Q: What chemical problem does this site pose for a binder?

A: The target, the inactive histone-lysine N-methyltransferase SUVR2 from Pentapetalae, offers a helical surface where nonpolar side chains lie among charged ones. A nanobody has to cover the former while accommodating the latter. Every structure here is modelled, and every verdict on binding is a prediction drawn from a computed interface score.

Q: These are the sequences, each numbered consecutively rather than by an antibody scheme.

Target: MNKKETKTRVANAFRAMKAIGISEDKVKPVLKSLLILYDKNWALIEEENYRALADAIFERDELEAAEQSKKKIVNSQTTIRKKQPRQLKSLSGR

Starting nanobody: QVQLVESGGGLVQAGGSLRLSCAASGFTSGDSVTYWYRQAPGKEREWVAAIPKAFDRTRYADSVKGRFTISRDNAKNTVYLQMNSLKPEDTAVYYCNVKVMDPDFDVDEYWGQGTQVTVSA

In silico complex, binder last:
């Protein structure tokens, strides 16, 4: 698939999600994950008026909310000693 | 740089089970997807299973559906492949592969070194 065709399909996906109130910044990372997952098989993303994309965005929002609650618990556990602890990826580092 | 280390391969009799692990270190994007691939001697590498980091959607090759299960533990940066009801045709080197997409929607990939699975009759 060439870059022009990809740009068109991406723009169409953004338009479809905007029509149901989902901003481009939320759509883009989920679309990237789905394109990877489906080996760039756009048919699986486009069928049923982008249902798979909308569902995945909802699932990601649910998982991000759960991860944020986890990070708040960890930060709360260390807040007594510090203003803001480092993220998990920097827990051992300086 | 992302580094991937597979483990859990070995020799097992047909009908047996093995669990493969793929431990990732370094930066891994939240938009990444982890794949298992396999390559038998004299054959092309084929995908086996896939799991994204950010949401609960798994995919399997038809040849392994119902026998293999991919899962993840994001806290350990580890993806697993549980292989049940193993058959001699499952004999292959199994590779862990992490895919991410750059801003231009091109895929970048990282590969482990592979782990041998041998299923004897």
């Amino acid at each position: 698939m060439n870059k022009k065709e990809t740009k068109t399909r991406v723009a169409n996906a953004f338009r479809a999600m905007k029509a149901i109130g989902i901003s481009e910044d939320k759509v883009k990372p989920v679309l990237k994950s789905l394109l990877i997952l489906y080996d760039k098989n756009w048919a699986l993303i486009e069928e049923e008026n982008y249902r798979a994309l909308a569902d995945a965005i909802f699932e990601r929002d649910e998982l991000e909310a759960a991860e944020q609650s986890k990070k708040k618990i960890v930060n709360s556990q260390t807040t007594i000693r510090k203003k803001q602890p480092r993220q998990l990826k920097s827990l051992s580092g300086r | 740089q992302v580094q991937l280390v597979e483990s859990g391969g070995g020799l097992v009799q047909a009908g047996g089970s093995l669990r493969l692990s793929c431990a990732a270190s370094g930066f891994t994007s939240g938009d990444s997807v982890t794949y298992w691939y396999r390559q038998a001697p004299g054959k092309e590498r084929e995908w086996v299973a896939a799991i994204p980091k950010a949401f609960d959607r798994t995919r399997y090759a038809d040849s392994v559906k119902g026998r293999f299960t991919i899962s993840r533990d994001n806290a350990k940066n580890t993806v697993y492949l549980q292989m049940n009801s193993l058959k001699p045709e499952d004999t292959a080197v199994y590779y862990c592969n992490v895919k991410v997409m750059d801003p231009d929607f091109d895929v970048d990939e990282y590969w482990g070194q592979g782990t041998q699975v041998t299923v004897s009759a």

Replacements are always in the nanobody, and the template is the best design so far. How does V33I/R57H fare?

A: Val33 in CDR1 rests on target Ser33 and Ile36, and Arg57 in CDR2 hydrogen-bonds to target Tyr38. The design scores far below the template. Both new residues reach target Leu37, and His57 forms a backbone hydrogen bond with target Glu59. However, the Tyr38 bond disappears, as does binder Asp31's backbone bond to target Ser33. Either replacement could be responsible.

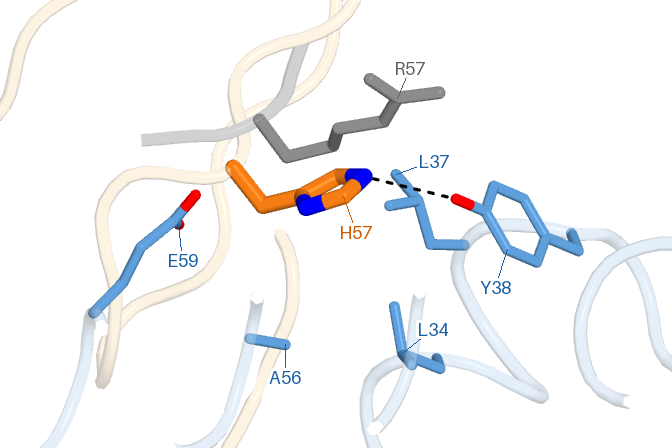
R57H is shown with target Leu37, Tyr38 and Glu59, with the old side chain gray, the new one orange and target residues blue. Here and below, any dashes link polar atoms that lie close in one sampled model; a bond that most other predictions lack is treated as absent in the text.

Q: What about V33I/D102W?

A: Val33 is as before, and Asp102 in CDR3 only grazes target Lys32. Predicted affinity decreases sharply. Trp102 adds no real contact, Ile33 again reaches target Leu37, and the same hydrogen bonds vanish. Isoleucine may crowd its neighbours, though it is never tested alone.

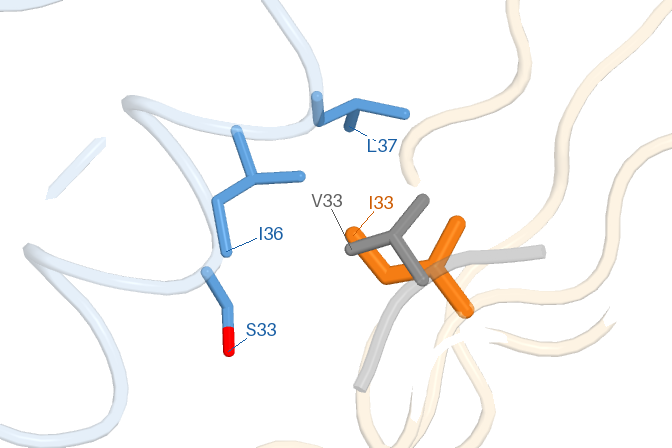
V33I is shown with target Ser33, Ile36 and Leu37.

Q: And D56S?

A: Asp56 in CDR2 lies at the fringe of target Glu59 and Leu63. This design ranks higher and becomes the template. Ser56 makes similarly little contact, so the benefit probably comes from removing a negative charge near Glu59.

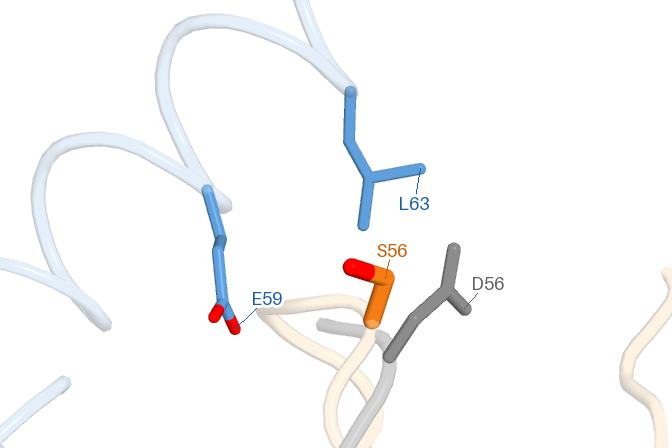
D56S is shown with target Glu59 and Leu63.

Q: What does A50M/R57N do?

A: Ala50 in CDR2 scarcely meets target Leu37. In this template, Arg57 lies against Leu37, hydrogen-bonds to Tyr38 and forms a salt bridge with Glu59. The pair underperforms badly in silico. Met50 contacts Leu37, but Asn57 gives up arginine's interactions, and binder Tyr35 and Arg59 lose hydrogen bonds to the target backbone. Methionine's bulk may push them away.

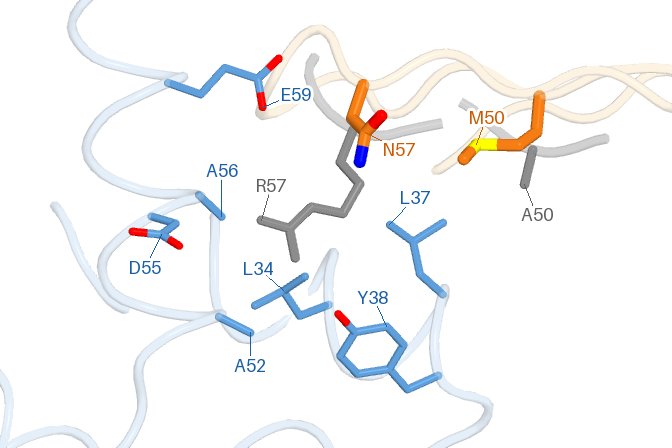
A50M/R57N is shown with target Leu37, Tyr38 and Glu59.

Q: How about G30R/D31F in CDR1?

A: Gly30 skims target Ser33, while Asp31 touches target Pro29 and Lys32 and has its backbone bond to Ser33. The design scores about level with the template, which stays. Arg30 hardly reaches the target, and Phe31 keeps the Pro29 contact and the bond, plausibly because backbone bonding needs no particular side chain.

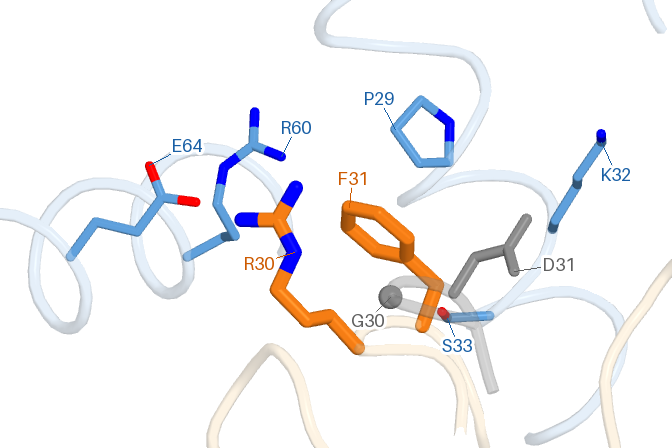
G30R/D31F is shown with target Pro29, Lys32, Ser33 and Glu64.

Q: What happens with A54S/R57I?

A: Ala54 in CDR2 sits against target Arg60, and Arg57 engages target Leu37, Tyr38 and Glu59. Predicted affinity increases, and both replacements carry forward. Ser54 stays on Arg60, while Ile57 keeps only the Leu37 contact. Binder Ser56 now hydrogen-bonds to Glu59, and Asp31 trades its earlier contacts for a salt bridge with Arg60. Isoleucine may suit the nonpolar patch, but serine's share is unknown.

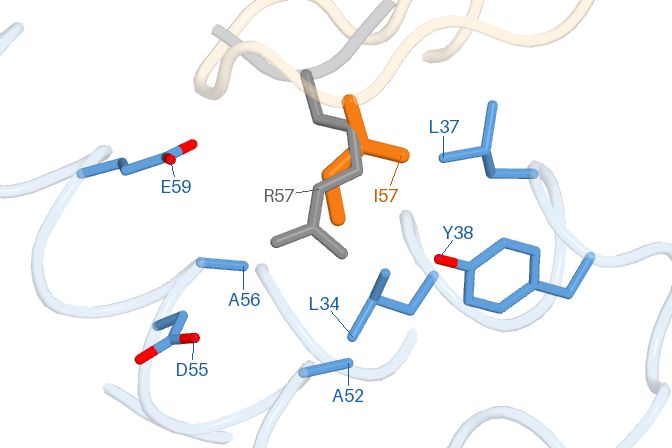
R57I is shown with target Leu37, Tyr38 and Glu59.

Q: And D31Q/F105V?

A: Asp31 pairs with target Arg60, and Phe105 in CDR3 nestles against target Val10, Lys32 and Leu35. The result is far inferior by the score. No reliable binding arrangement emerges, so new contacts cannot be read. Losing both a charge pair and a large nonpolar side chain is a plausible cause.

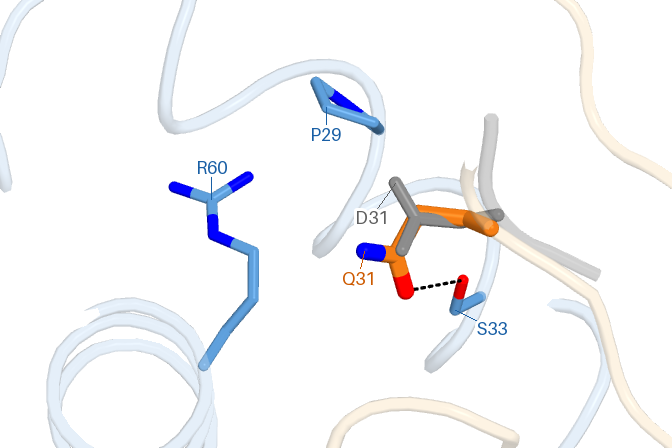
D31Q is shown with target Pro29, Ser33 and Arg60.

Q: What about R59F?

A: Binder Arg59 lies along target Leu37 and Tyr38 and hydrogen-bonds to the Leu37 backbone. The design ranks much lower. Phe59 touches target Leu37 and Leu88, but the nanobody shifts, losing Tyr35's backbone bonds and Asp31's salt bridge. Phenylalanine's ring cannot donate arginine's hydrogen bond, which may help fix the orientation.

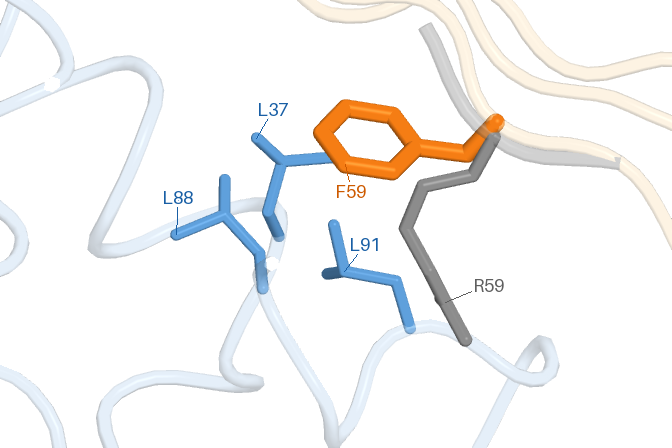
R59F is shown with target Leu37, Leu88 and Leu91, the old binder overlaid on the new pose.

Q: How does S56V compare?

A: Ser56 hydrogen-bonds to target Glu59 through both backbone and side chain. Valine scores well below it. Val56 leans on target Glu59 and Leu63 without those bonds. A small hydroxyl group seems a better partner for the carboxylate than a nonpolar branch.

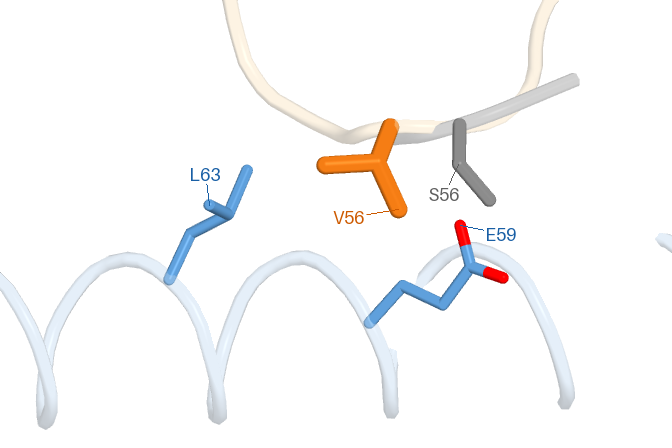
S56V is shown with target Glu59 and Leu63.

Q: What comes of S29F/F105W?

A: Ser29 in CDR1 has no lasting target contact, and Phe105 touches target Val10, Lys32 and Leu35. The design outperforms the template in silico and replaces it. Trp105 keeps those contacts and adds target Phe14, Lys28 and Leu31, while Asp31 regains target Pro29 and Ser33. The larger ring probably fills this pocket better, although Phe29, still without steady contact, could contribute indirectly.

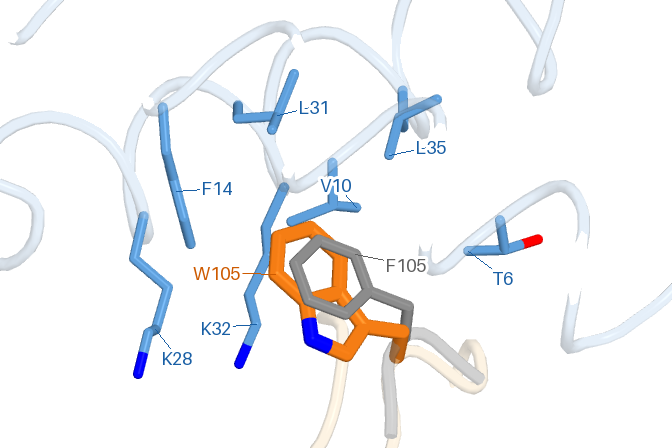
F105W is shown with target Val10, Phe14, Lys28, Leu31, Lys32 and Leu35.

Q: And D31Q/R59L?

A: Asp31 engages target Pro29, Ser33 and Arg60, and Arg59 holds target Leu37 and Tyr38. Predicted affinity decreases steeply. The nanobody moves, with Gln31 touching target Pro29 and Lys32 and Leu59 merely brushing Leu37. The salt bridge and backbone bonds of both positions are gone, and either loss could matter.

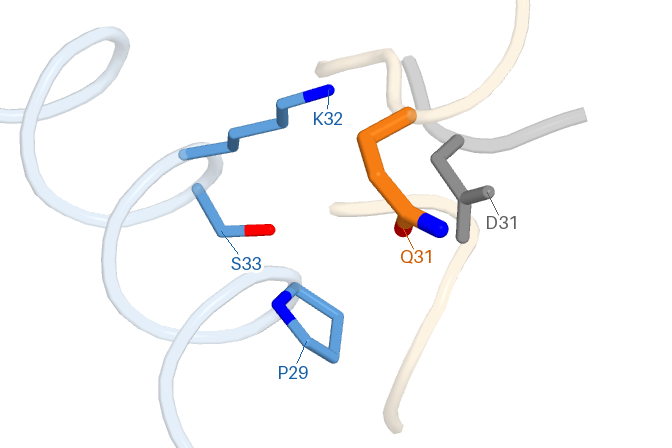
D31Q is shown with target Pro29, Lys32 and Ser33, the old binder overlaid on the new pose.

Q: What does Y35R do?

A: Binder Tyr35 hydrogen-bonds to the backbone of target Ile36 and Leu37. The ranking is essentially unchanged, so tyrosine stays. Arg35 keeps the Ile36 bond and forms a salt bridge with target Asp39, perhaps offsetting the lost Leu37 bond.

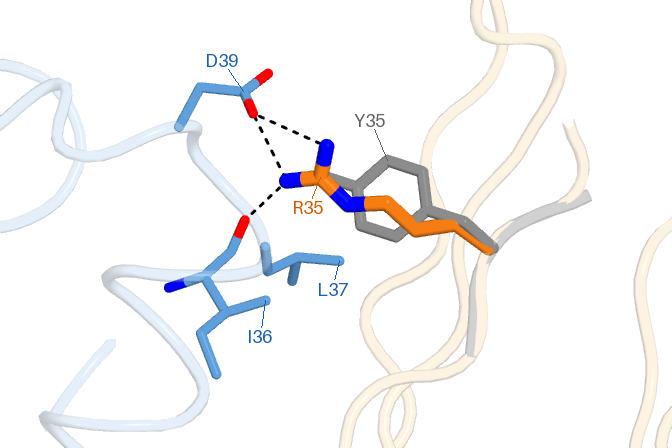
Y35R is shown with target Ile36, Leu37 and Asp39.

Q: How about S56D/I57A?

A: Ser56 bonds to target Glu59, and Ile57 now covers target Leu37 and Tyr38. This design scores far below the template. The nanobody shifts, Asp56 keeps the backbone bond but brings a like charge close to Glu59, and Ala57 hardly reaches Leu37. Repulsion and lost packing may both contribute.

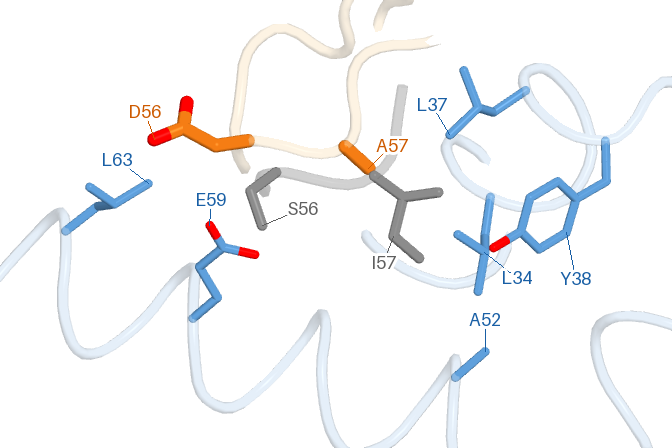
S56D/I57A is shown with target Leu37, Tyr38 and Glu59.

Q: And D31S/S54G?

A: Both Asp31 and Ser54 contact target Arg60, and Asp31 also meets target Pro29 and Ser33. The pair is markedly inferior by the score. In an altered pose, Ser31 touches Pro29 and Lys32, and Gly54 only skims Arg60. Releasing that arginine may loosen CDR2, since Ile57 also leaves target Leu37.

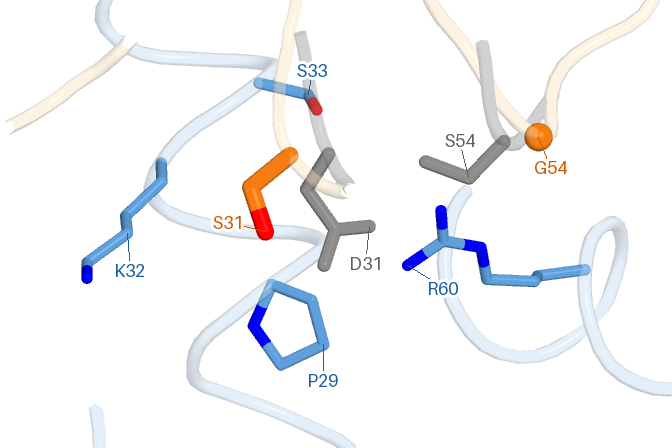
D31S/S54G is shown with target Pro29, Lys32, Ser33 and Arg60, the old binder overlaid on the new pose.

Q: What happens with S32D/A50F?

A: Binder Ser32 grazes target Ser33, and Ala50 grazes target Leu37. The design underperforms heavily in silico. Asp32 adds little, and Phe50 presses on Leu37. The nanobody is displaced, losing Asp31's polar contacts and Tyr35's bond to target Ile36. As with methionine, bulk at position 50 is suspect but not isolated.

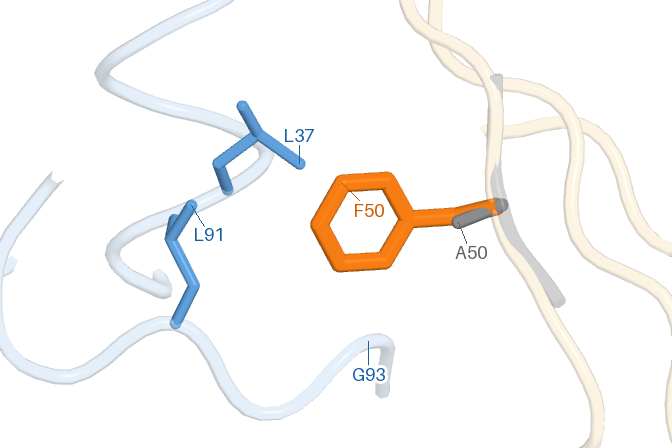
A50F is shown with target Leu37, Leu91 and Gly93, the old binder overlaid on the new pose.

Q: What about K99P?

A: Lys99 in CDR3 rests on target Ile36. Proline ranks far lower. It still touches Ile36, but the pose changes and Ile57 leaves target Tyr38. The contacts explain little, though proline's rigid backbone may distort the loop.

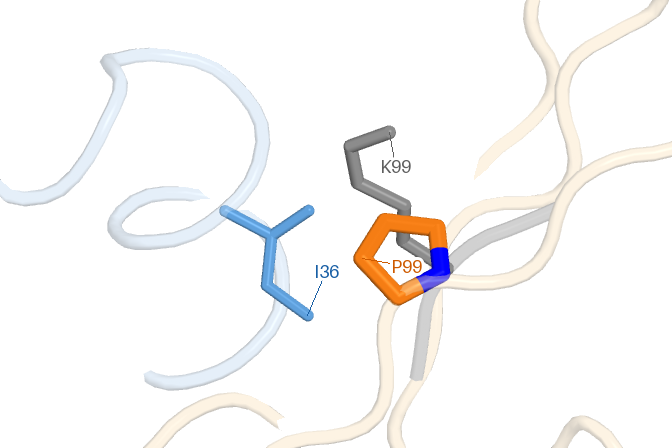
K99P is shown with target Ile36.

Q: Which design is best overall?

A: The template carrying S29F/A54S/D56S/R57I/F105W scores far above the starting nanobody, with a confidently modelled interface.

Its sequence: QVQLVESGGGLVQAGGSLRLSCAASGFTFGDSVTYWYRQAPGKEREWVAAIPKSFSITRYADSVKGRFTISRDNAKNTVYLQMNSLKPEDTAVYYCNVKVMDPDWDVDEYWGQGTQVTVSA

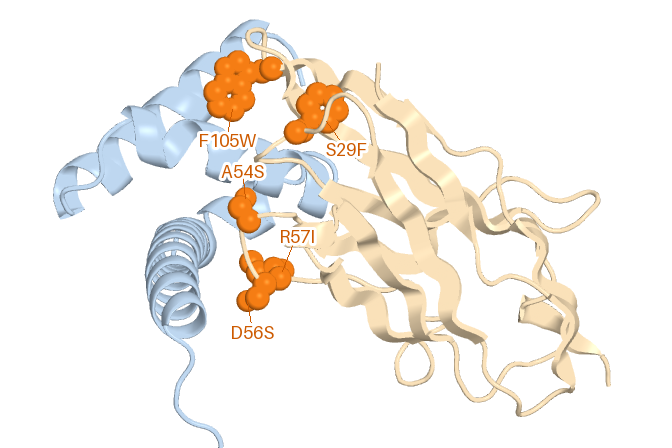
The whole complex is shown with the target pale blue, the binder pale orange and the changed side chains as orange spheres.

Q: What does this target want from a binder?

A: The predictions favor a large aromatic at binder position 105, in the pocket around target Val10, Phe14 and Leu35. They also favor nonpolar cover along the helix from target Ser33 to Tyr38, supplied by Val33, Pro52, Phe55, Ile57 and Met101, though not all of these are varied.

Around that core, they favor serine at 56 beside target Glu59, arginine at 59 bonding to the target backbone, and a hydrogen-bond donor, tyrosine or arginine, at 35. Asp31 and Ser54 appear to suit target Arg60, although an earlier template tolerates Phe31.

They disfavor an acidic or nonpolar residue at 56, phenylalanine at 59 and proline at 99. Extra bulk at 33 or 50 and very short side chains at 57 also look unpromising, but that evidence comes only from paired replacements.